Student: The target is an ACT domain-containing protein from Bacteroidota: MRNDFIIEVLADNNFSVLNRMINVLNRRRVRIKKLVAHENEENFRKGGATMLLHTTPEMIEKVKQQLEKLIEVESANYYKADTVQRDALFSIDTLNDKHLSKSY

The starting nanobody, numbered sequentially like the target, is: QVQLQESGGGLVQPGGSLRLSCTASESILSLVSIGWYRQISGKERELVARIRIKDGGLDYSDSVKGRFTITRDNTKNTVYLQMNSLKRGDTAVYYCNALSITGRRPRFIWGQGTQVTVSS

Predicted starting complex, target first:
């Protein structure tokens, strides 16, 4: 059964790490609903990404394992996303937007 | 950055009670939510209980409704999980989680986890 998962990745912040993370997802054809990448505010050599992925419990576990094989990745941890967490990921793009109405 | 420190885990018999505490290094009033998740061995981390700060709403997973109660003390920047009528199936690592949107990105902040074991 496919669900929305949040995966949080902590990694070294070098030229290639984000591309390598995305390649892991692309090779497994995992749908990315949102990606937020960042530098660590206190150490620019560190950073991370938070991704909202639509996939199966089996596939998200494989994604975690593959991401943790990357030399730059310190950790990757996932959990099921719920409405509060999903809304937080999307609301950063629309700060103070009072007319957030999307239907699919 | 907000940091979370958990305490209160331990070993308890079925039917017993425990109270978990999670203290934030900054005011919890600025958060989107704060609460508890757990990871039962071999399973995904799942929501247990959460306080939505803006509207004061409480979210409980179905498996704990009526047995667990989340509360807060804003002056101590602390949330509590009172766990009553504990079952062996409640054995897990319990994590405090805070959700913040500061600095124009979501921050999912996790505590270190505290083990709760329900066993005779």

Every structure and binding outcome here is a prediction, with nothing measured.

The first step changes the binder's D to A at position 59 in CDR2 and L to I at position 99 in CDR3. What happens?

Tutor: The starting design has no reliable pose, so neither old residue has assignable contacts. Predicted binding stays about the same, and the start remains the incumbent, the best design so far. A59 finds no consistent partner, while I99 rests against target V84 and Q85 without evident benefit.

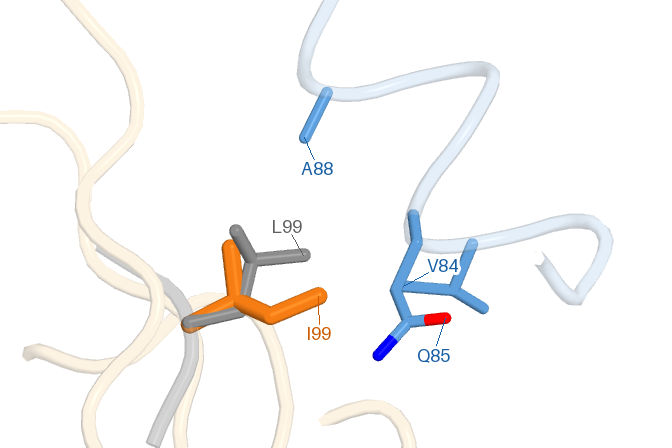
L to I at position 99 is shown near target V84, Q85 and A88, with the old side chain gray, the new one orange and target residues blue. Only one of the repeated predictions is pictured each time, with dashes for its possible hydrogen bonds; the description keeps to bonds found in a majority of the models.

Student: What about L to Y at position 99?

Tutor: That variant is predicted to bind more weakly and is dropped. It cannot be placed reliably either, so no contact explains the loss.

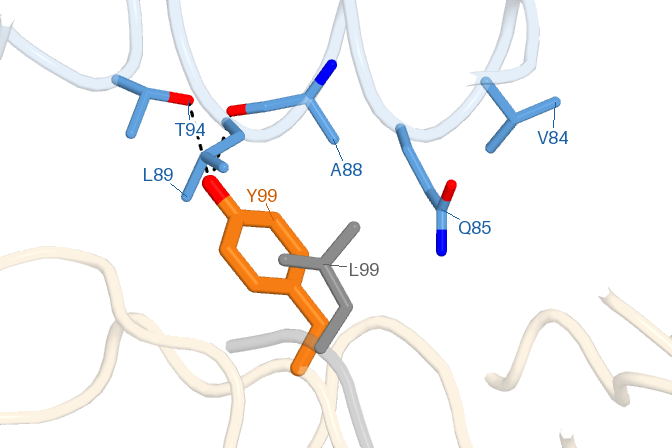
L to Y at position 99, near target V84, Q85, A88 and L89.

Student: And L to F at position 29, in CDR1?

Tutor: Predicted binding is essentially unchanged, so leucine stays. The pose remains uncertain with the larger ring.

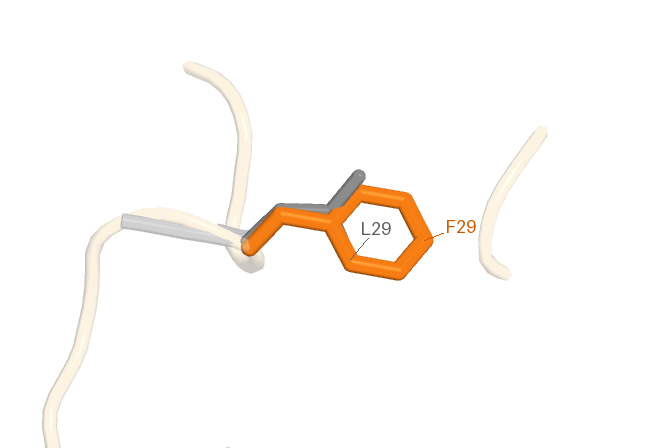
L to F at position 29, with no target residue close enough to draw.

Student: Suppose we pair S to G at position 33 in CDR1 with P to E at position 106 in CDR3?

Tutor: The pair is predicted to bind more weakly than the start and is discarded. Both edits could loosen their loops, but without a dependable pose that is conjecture.

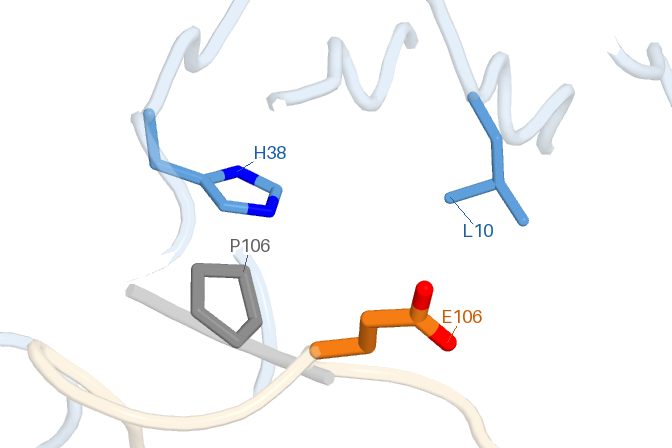
P to E at position 106, near target L10 and H38, with the old binder laid onto the new pose.

Student: How does R to L at position 105, in CDR3, fare?

Tutor: It is predicted to bind about as tightly as the start, which stays. Trading this positive charge for a hydrophobic side chain leaves the pose unresolved.

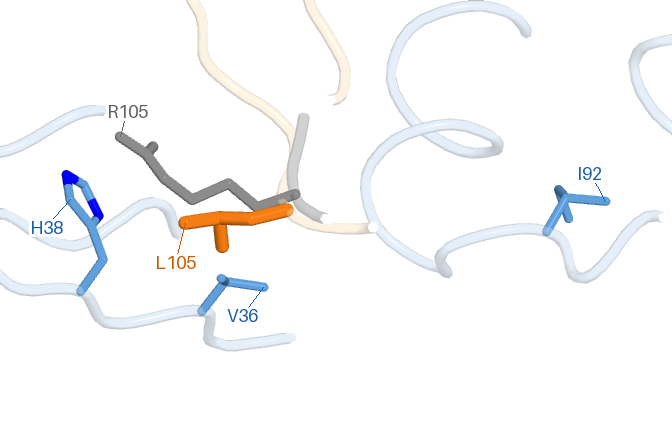
R to L at position 105, near target V36, H38 and I92.

Student: What of R to H at position 105 with F to R at position 108, also in CDR3?

Tutor: This design is predicted to bind more weakly, and neither edit is kept. There are no trustworthy contacts, before or after, to say why.

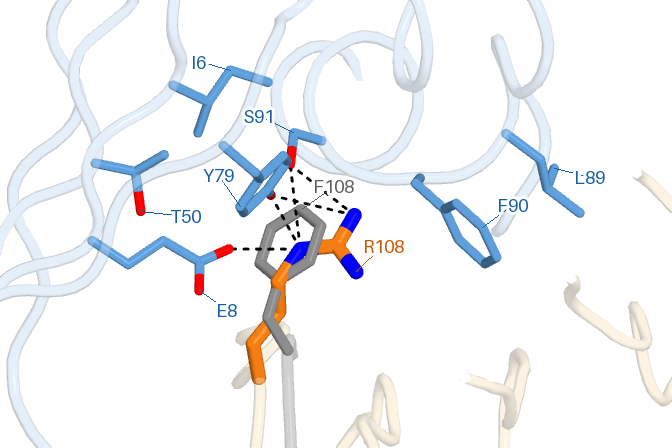
F to R at position 108, near target I6, E8, Y79 and L89.

Student: What does R to F at position 52, in CDR2, do?

Tutor: The arginine's contacts are unknown. With phenylalanine, the nanobody is predicted to bind far more tightly and becomes the incumbent. A credible pose emerges, with F52 against target V84 and H99. An aromatic ring probably suits valine's methyl groups and histidine's ring better than a flexible, charged chain does.

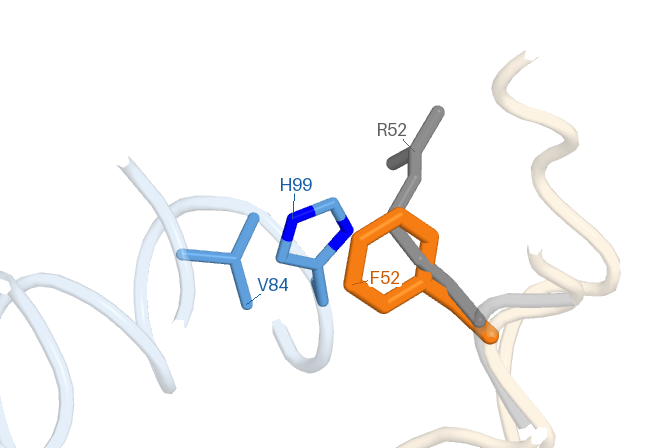
R to F at position 52, near target V84 and H99, with the old binder laid onto the new pose.

Student: The next step combines F to Y at position 52, K to P at position 54, N to V at position 97 and R to K at position 104. What do the old residues touch?

Tutor: Besides F52's contacts, K54 lies against target L100, N97 grazes target Q85, and R104 forms a salt bridge with target D93. The variant is predicted to bind far more weakly, so the incumbent stands. The pose becomes uncertain. An added hydroxyl at 52 or a proline constraining CDR2 might be responsible, but the edits cannot be separated.

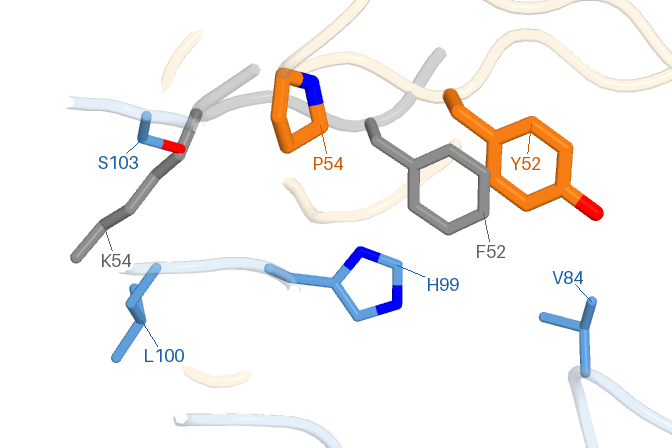
F to Y at position 52 and K to P at position 54, near target V84, H99 and L100.

Student: And G to D at position 57, in CDR2?

Tutor: The glycine has no consistent partner. Predicted binding hardly moves, and the edit is left out. The aspartate only brushes target H99, apparently too little to matter.

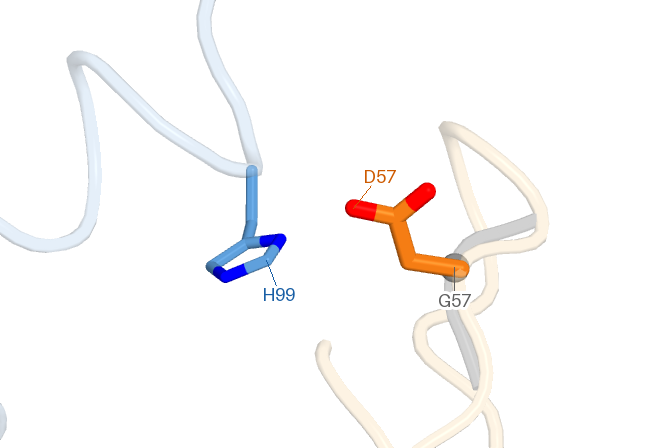
G to D at position 57, near target H99.

Student: What about K to T at position 54, where the lysine meets target L100?

Tutor: The two designs are predicted to bind similarly, so lysine stays. Threonine still reaches L100, although binder Y37 loses target Q85. The L100 contact seems not to need a long, charged side chain.

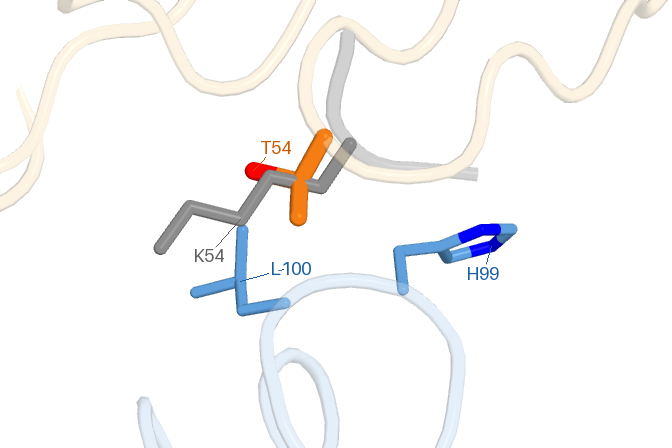
K to T at position 54, near target H99 and L100.

Student: What if G to D at position 57 comes with P to F at position 106?

Tutor: The proline sits against target A88 and L89, in a helix. This pair is predicted to bind much more weakly and is rejected. F106 keeps those partners and adds target V36, while D57 again grazes target H99. Other contacts appear, but binder Y37 loses target D82 and Q85. Since D57 alone is neutral, the ring probably fits poorly in this version of CDR3.

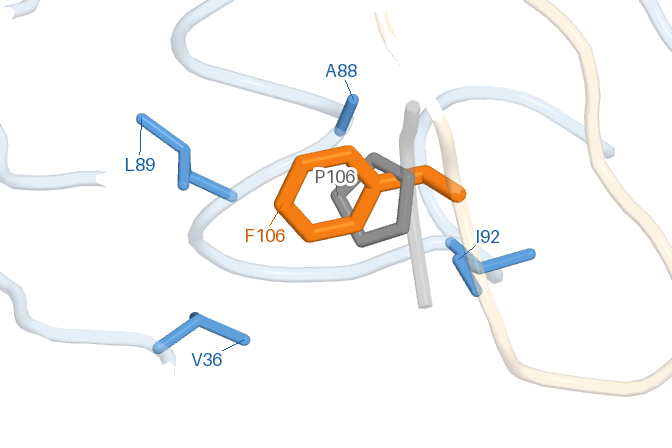
P to F at position 106, near target V36, A88, L89 and I92.

Student: How about F to L at position 52 with I to W at position 101, in CDR3?

Tutor: F52 spans target V84 and H99, and I101 touches target I92. The result is predicted to bind far more weakly, so both stay. L52 reaches only V84. W101 adds target L95, but the binder loses its salt bridge to target D93 and hydrogen bond to target H38. Losing the ring at 52 or crowding CDR3 could each contribute.

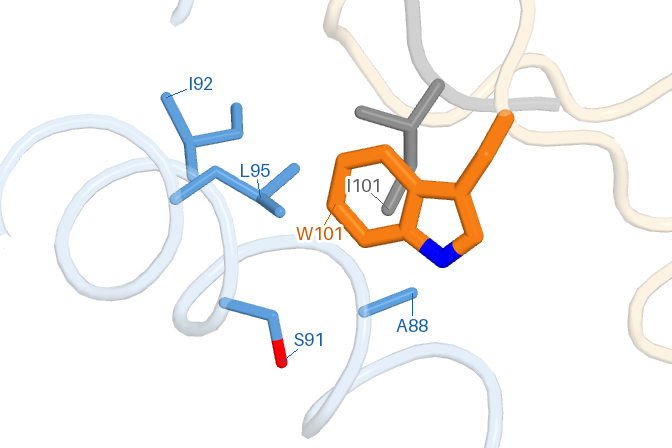
I to W at position 101, near target A88, I92 and L95.

Student: Next come F to S at position 52, K to I at position 54, D to L at position 55 and F to R at position 108. What follows?

Tutor: F52 and K54 cover target V84, H99 and L100, while D55 skims target K98 and H99. F108 nestles among target I6, T50, Q85, A88 and L89. Together the edits give a design predicted to bind much more weakly, and none survives. No reliable pose remains, plausibly because two aromatic contacts vanish at once.

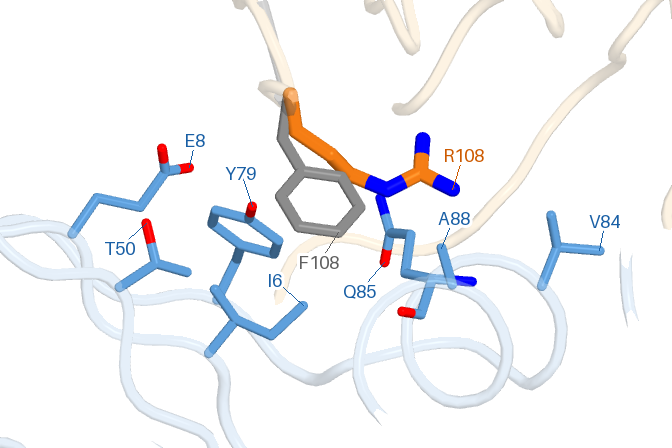
F to R at position 108, near target I6, T50, Q85 and A88, with the variant laid onto the earlier pose.

Student: And G to D at position 57 with F to S at position 108?

Tutor: This replaces the partnerless glycine and that same nestled ring. The design is predicted to bind more tightly, and both edits join F52 in the incumbent. The pose shifts, and D57 forms a salt bridge with target K98 and a hydrogen bond to target H99. S108 hydrogen-bonds to target E8 and Q85 while touching L89. Because D57 alone changes little, the small serine may permit a pose in which the aspartate becomes useful.

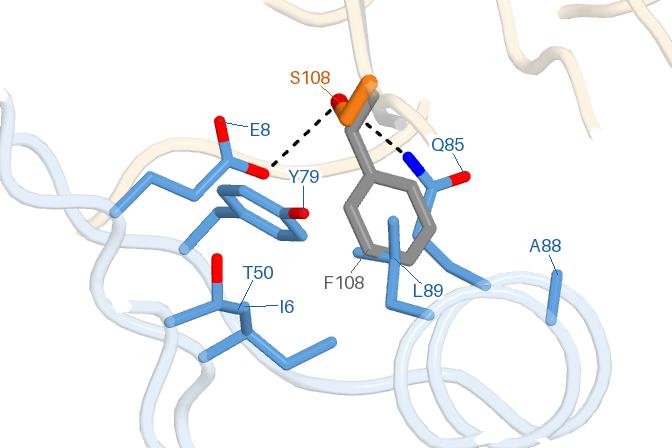
F to S at position 108, near target E8, Q85 and L89.

Student: What happens with L to N at position 99 and S to T at position 108?

Tutor: L99 lies along target Q85, A88 and L89, and S108 makes those hydrogen bonds. The variant is predicted to bind far more weakly and is set aside. Its placement is uncertain. Asparagine may suit the largely nonpolar helix face poorly, or threonine's extra methyl may crowd the serine's site.

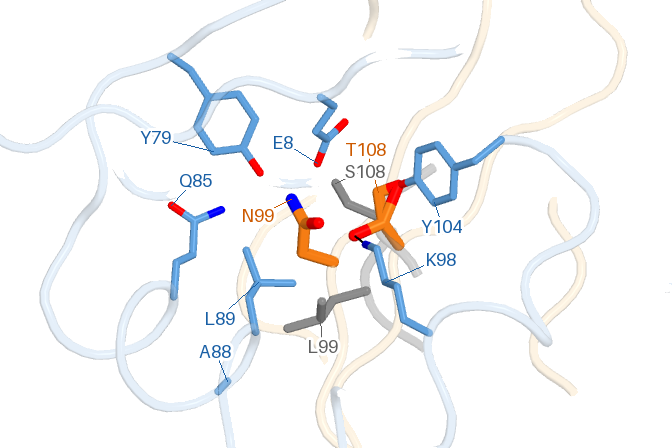
S to T at position 108 and L to N at position 99, near target E8, Q85, A88 and L89.

Student: And D to G at position 55?

Tutor: D55 now has a salt bridge to target K98. Predicted binding is about level, and the incumbent holds. Glycine makes no lasting contact, so the bridge seems dispensable, perhaps because binder D57 also pairs with that lysine.

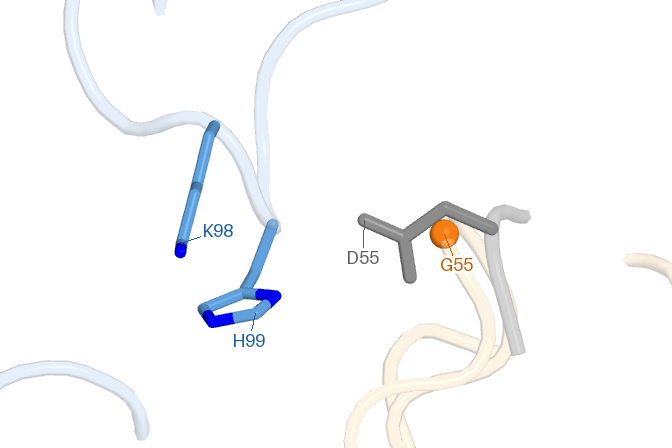
D to G at position 55, near target K98 and H99.

Student: What about V to T at position 32, F to I at position 52, D to V at position 57 and R to M at position 105?

Tutor: V32, in CDR1, touches target H99 and L100. F52 and D57 also engage H99, while R105 hydrogen-bonds to target H38 and pairs with target E41. This combination is predicted to bind much more weakly and is dropped. T32 and V57 disengage, I52 keeps only target V84, and M105 merely rests on H38. Losing both the H99 contacts and the charge pairs is a likely cause.

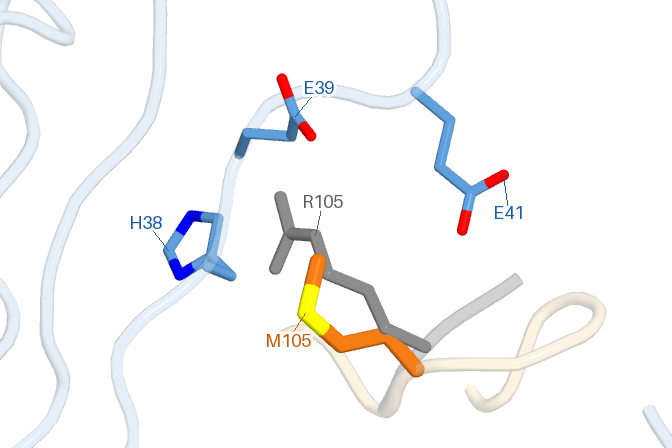
R to M at position 105, near target H38, E39 and E41.

Student: And F to I at position 52, D to S at position 57, P to V at position 106 and S to F at position 108?

Tutor: P106 now touches target L89, and the others hold the contacts already described. The variant is predicted to bind far more weakly, leaving the incumbent in place. V106 and F108 gain nonpolar contacts, but I52 scarcely reaches target V84 and S57 has no steady partner. The added packing apparently cannot replace the ring at 52 and the polar bonds from 57 and 108.

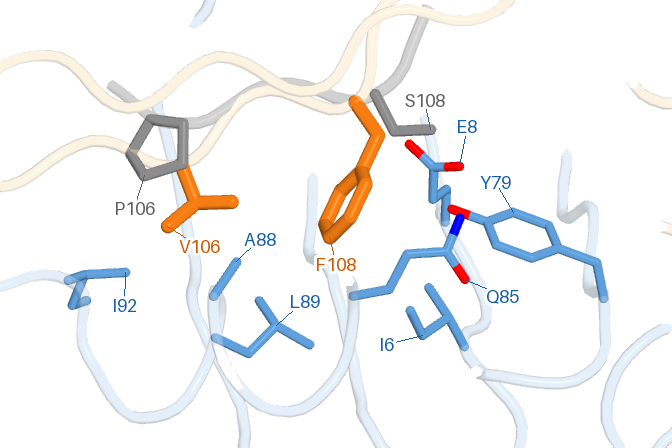
S to F at position 108 and P to V at position 106, near target I6, Q85, L89 and I92.

Student: What comes of I to V at position 34, I to R at position 101, P to F at position 106 and R to Q at position 107?

Tutor: I34 has no regular partner, I101 touches target A88 and L100, and P106 meets target L89, which R107 grazes. This design is predicted to bind more tightly and becomes the incumbent. R101 hydrogen-bonds to the backbone of target L100 and S101, and F106 settles against target A88, T94 and L100. V34 and Q107 make no steady contact. The shifted pose or new neighbors may explain why F106 is now accommodated, but no single edit can take the credit.

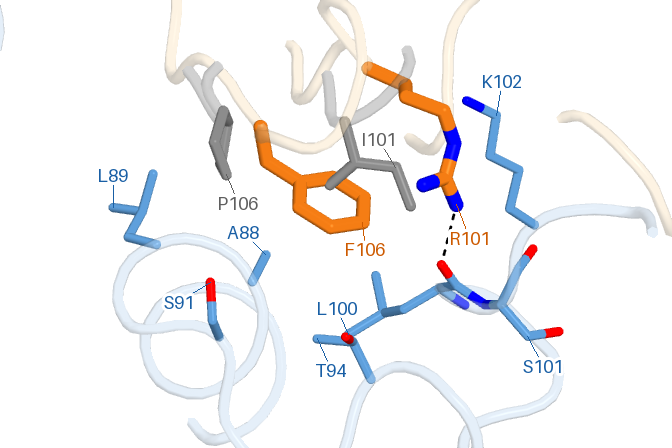
I to R at position 101 and P to F at position 106, near target A88, T94, L100 and S101.

Student: Which design is best overall?

Tutor: This incumbent, which is predicted to bind far more tightly than the start: QVQLQESGGGLVQPGGSLRLSCTASESILSLVSVGWYRQISGKERELVARIFIKDGDLDYSDSVKGRFTITRDNTKNTVYLQMNSLKRGDTAVYYCNALSRTGRRFQSIWGQGTQVTVSS

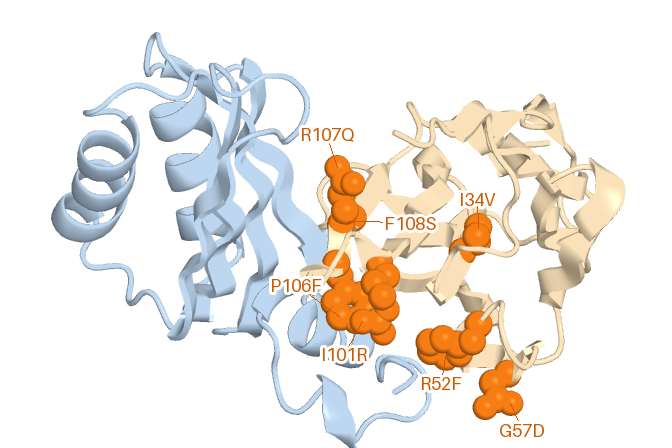
The final complex, with the target pale blue, the binder pale orange and side chains that differ from the start as orange spheres.

Student: So what does this target want from a binder?

Tutor: The predictions most clearly favor phenylalanine at binder position 52, against target V84 and H99. They also favor aspartate at 57, facing target K98 and H99, together with a small hydrogen-bonding serine at 108, facing target E8 and Q85. With less certainty, they support leucine at 99 and phenylalanine at 106 against target A88, and arginine at 101 reaching the target's loop backbone. Unedited binder residues complete the modelled interface: Y37 and R50 engage target D82, while E44, R45 and W110 gather around the target strand carrying Y79 and K80.

The predictions argue against replacing F52 or S108, although those losses all involve several edits at once. They also discourage adding bulk to CDR3 simply to gain contacts, since a large side chain seems to fit only when the pose and its neighbors allow it.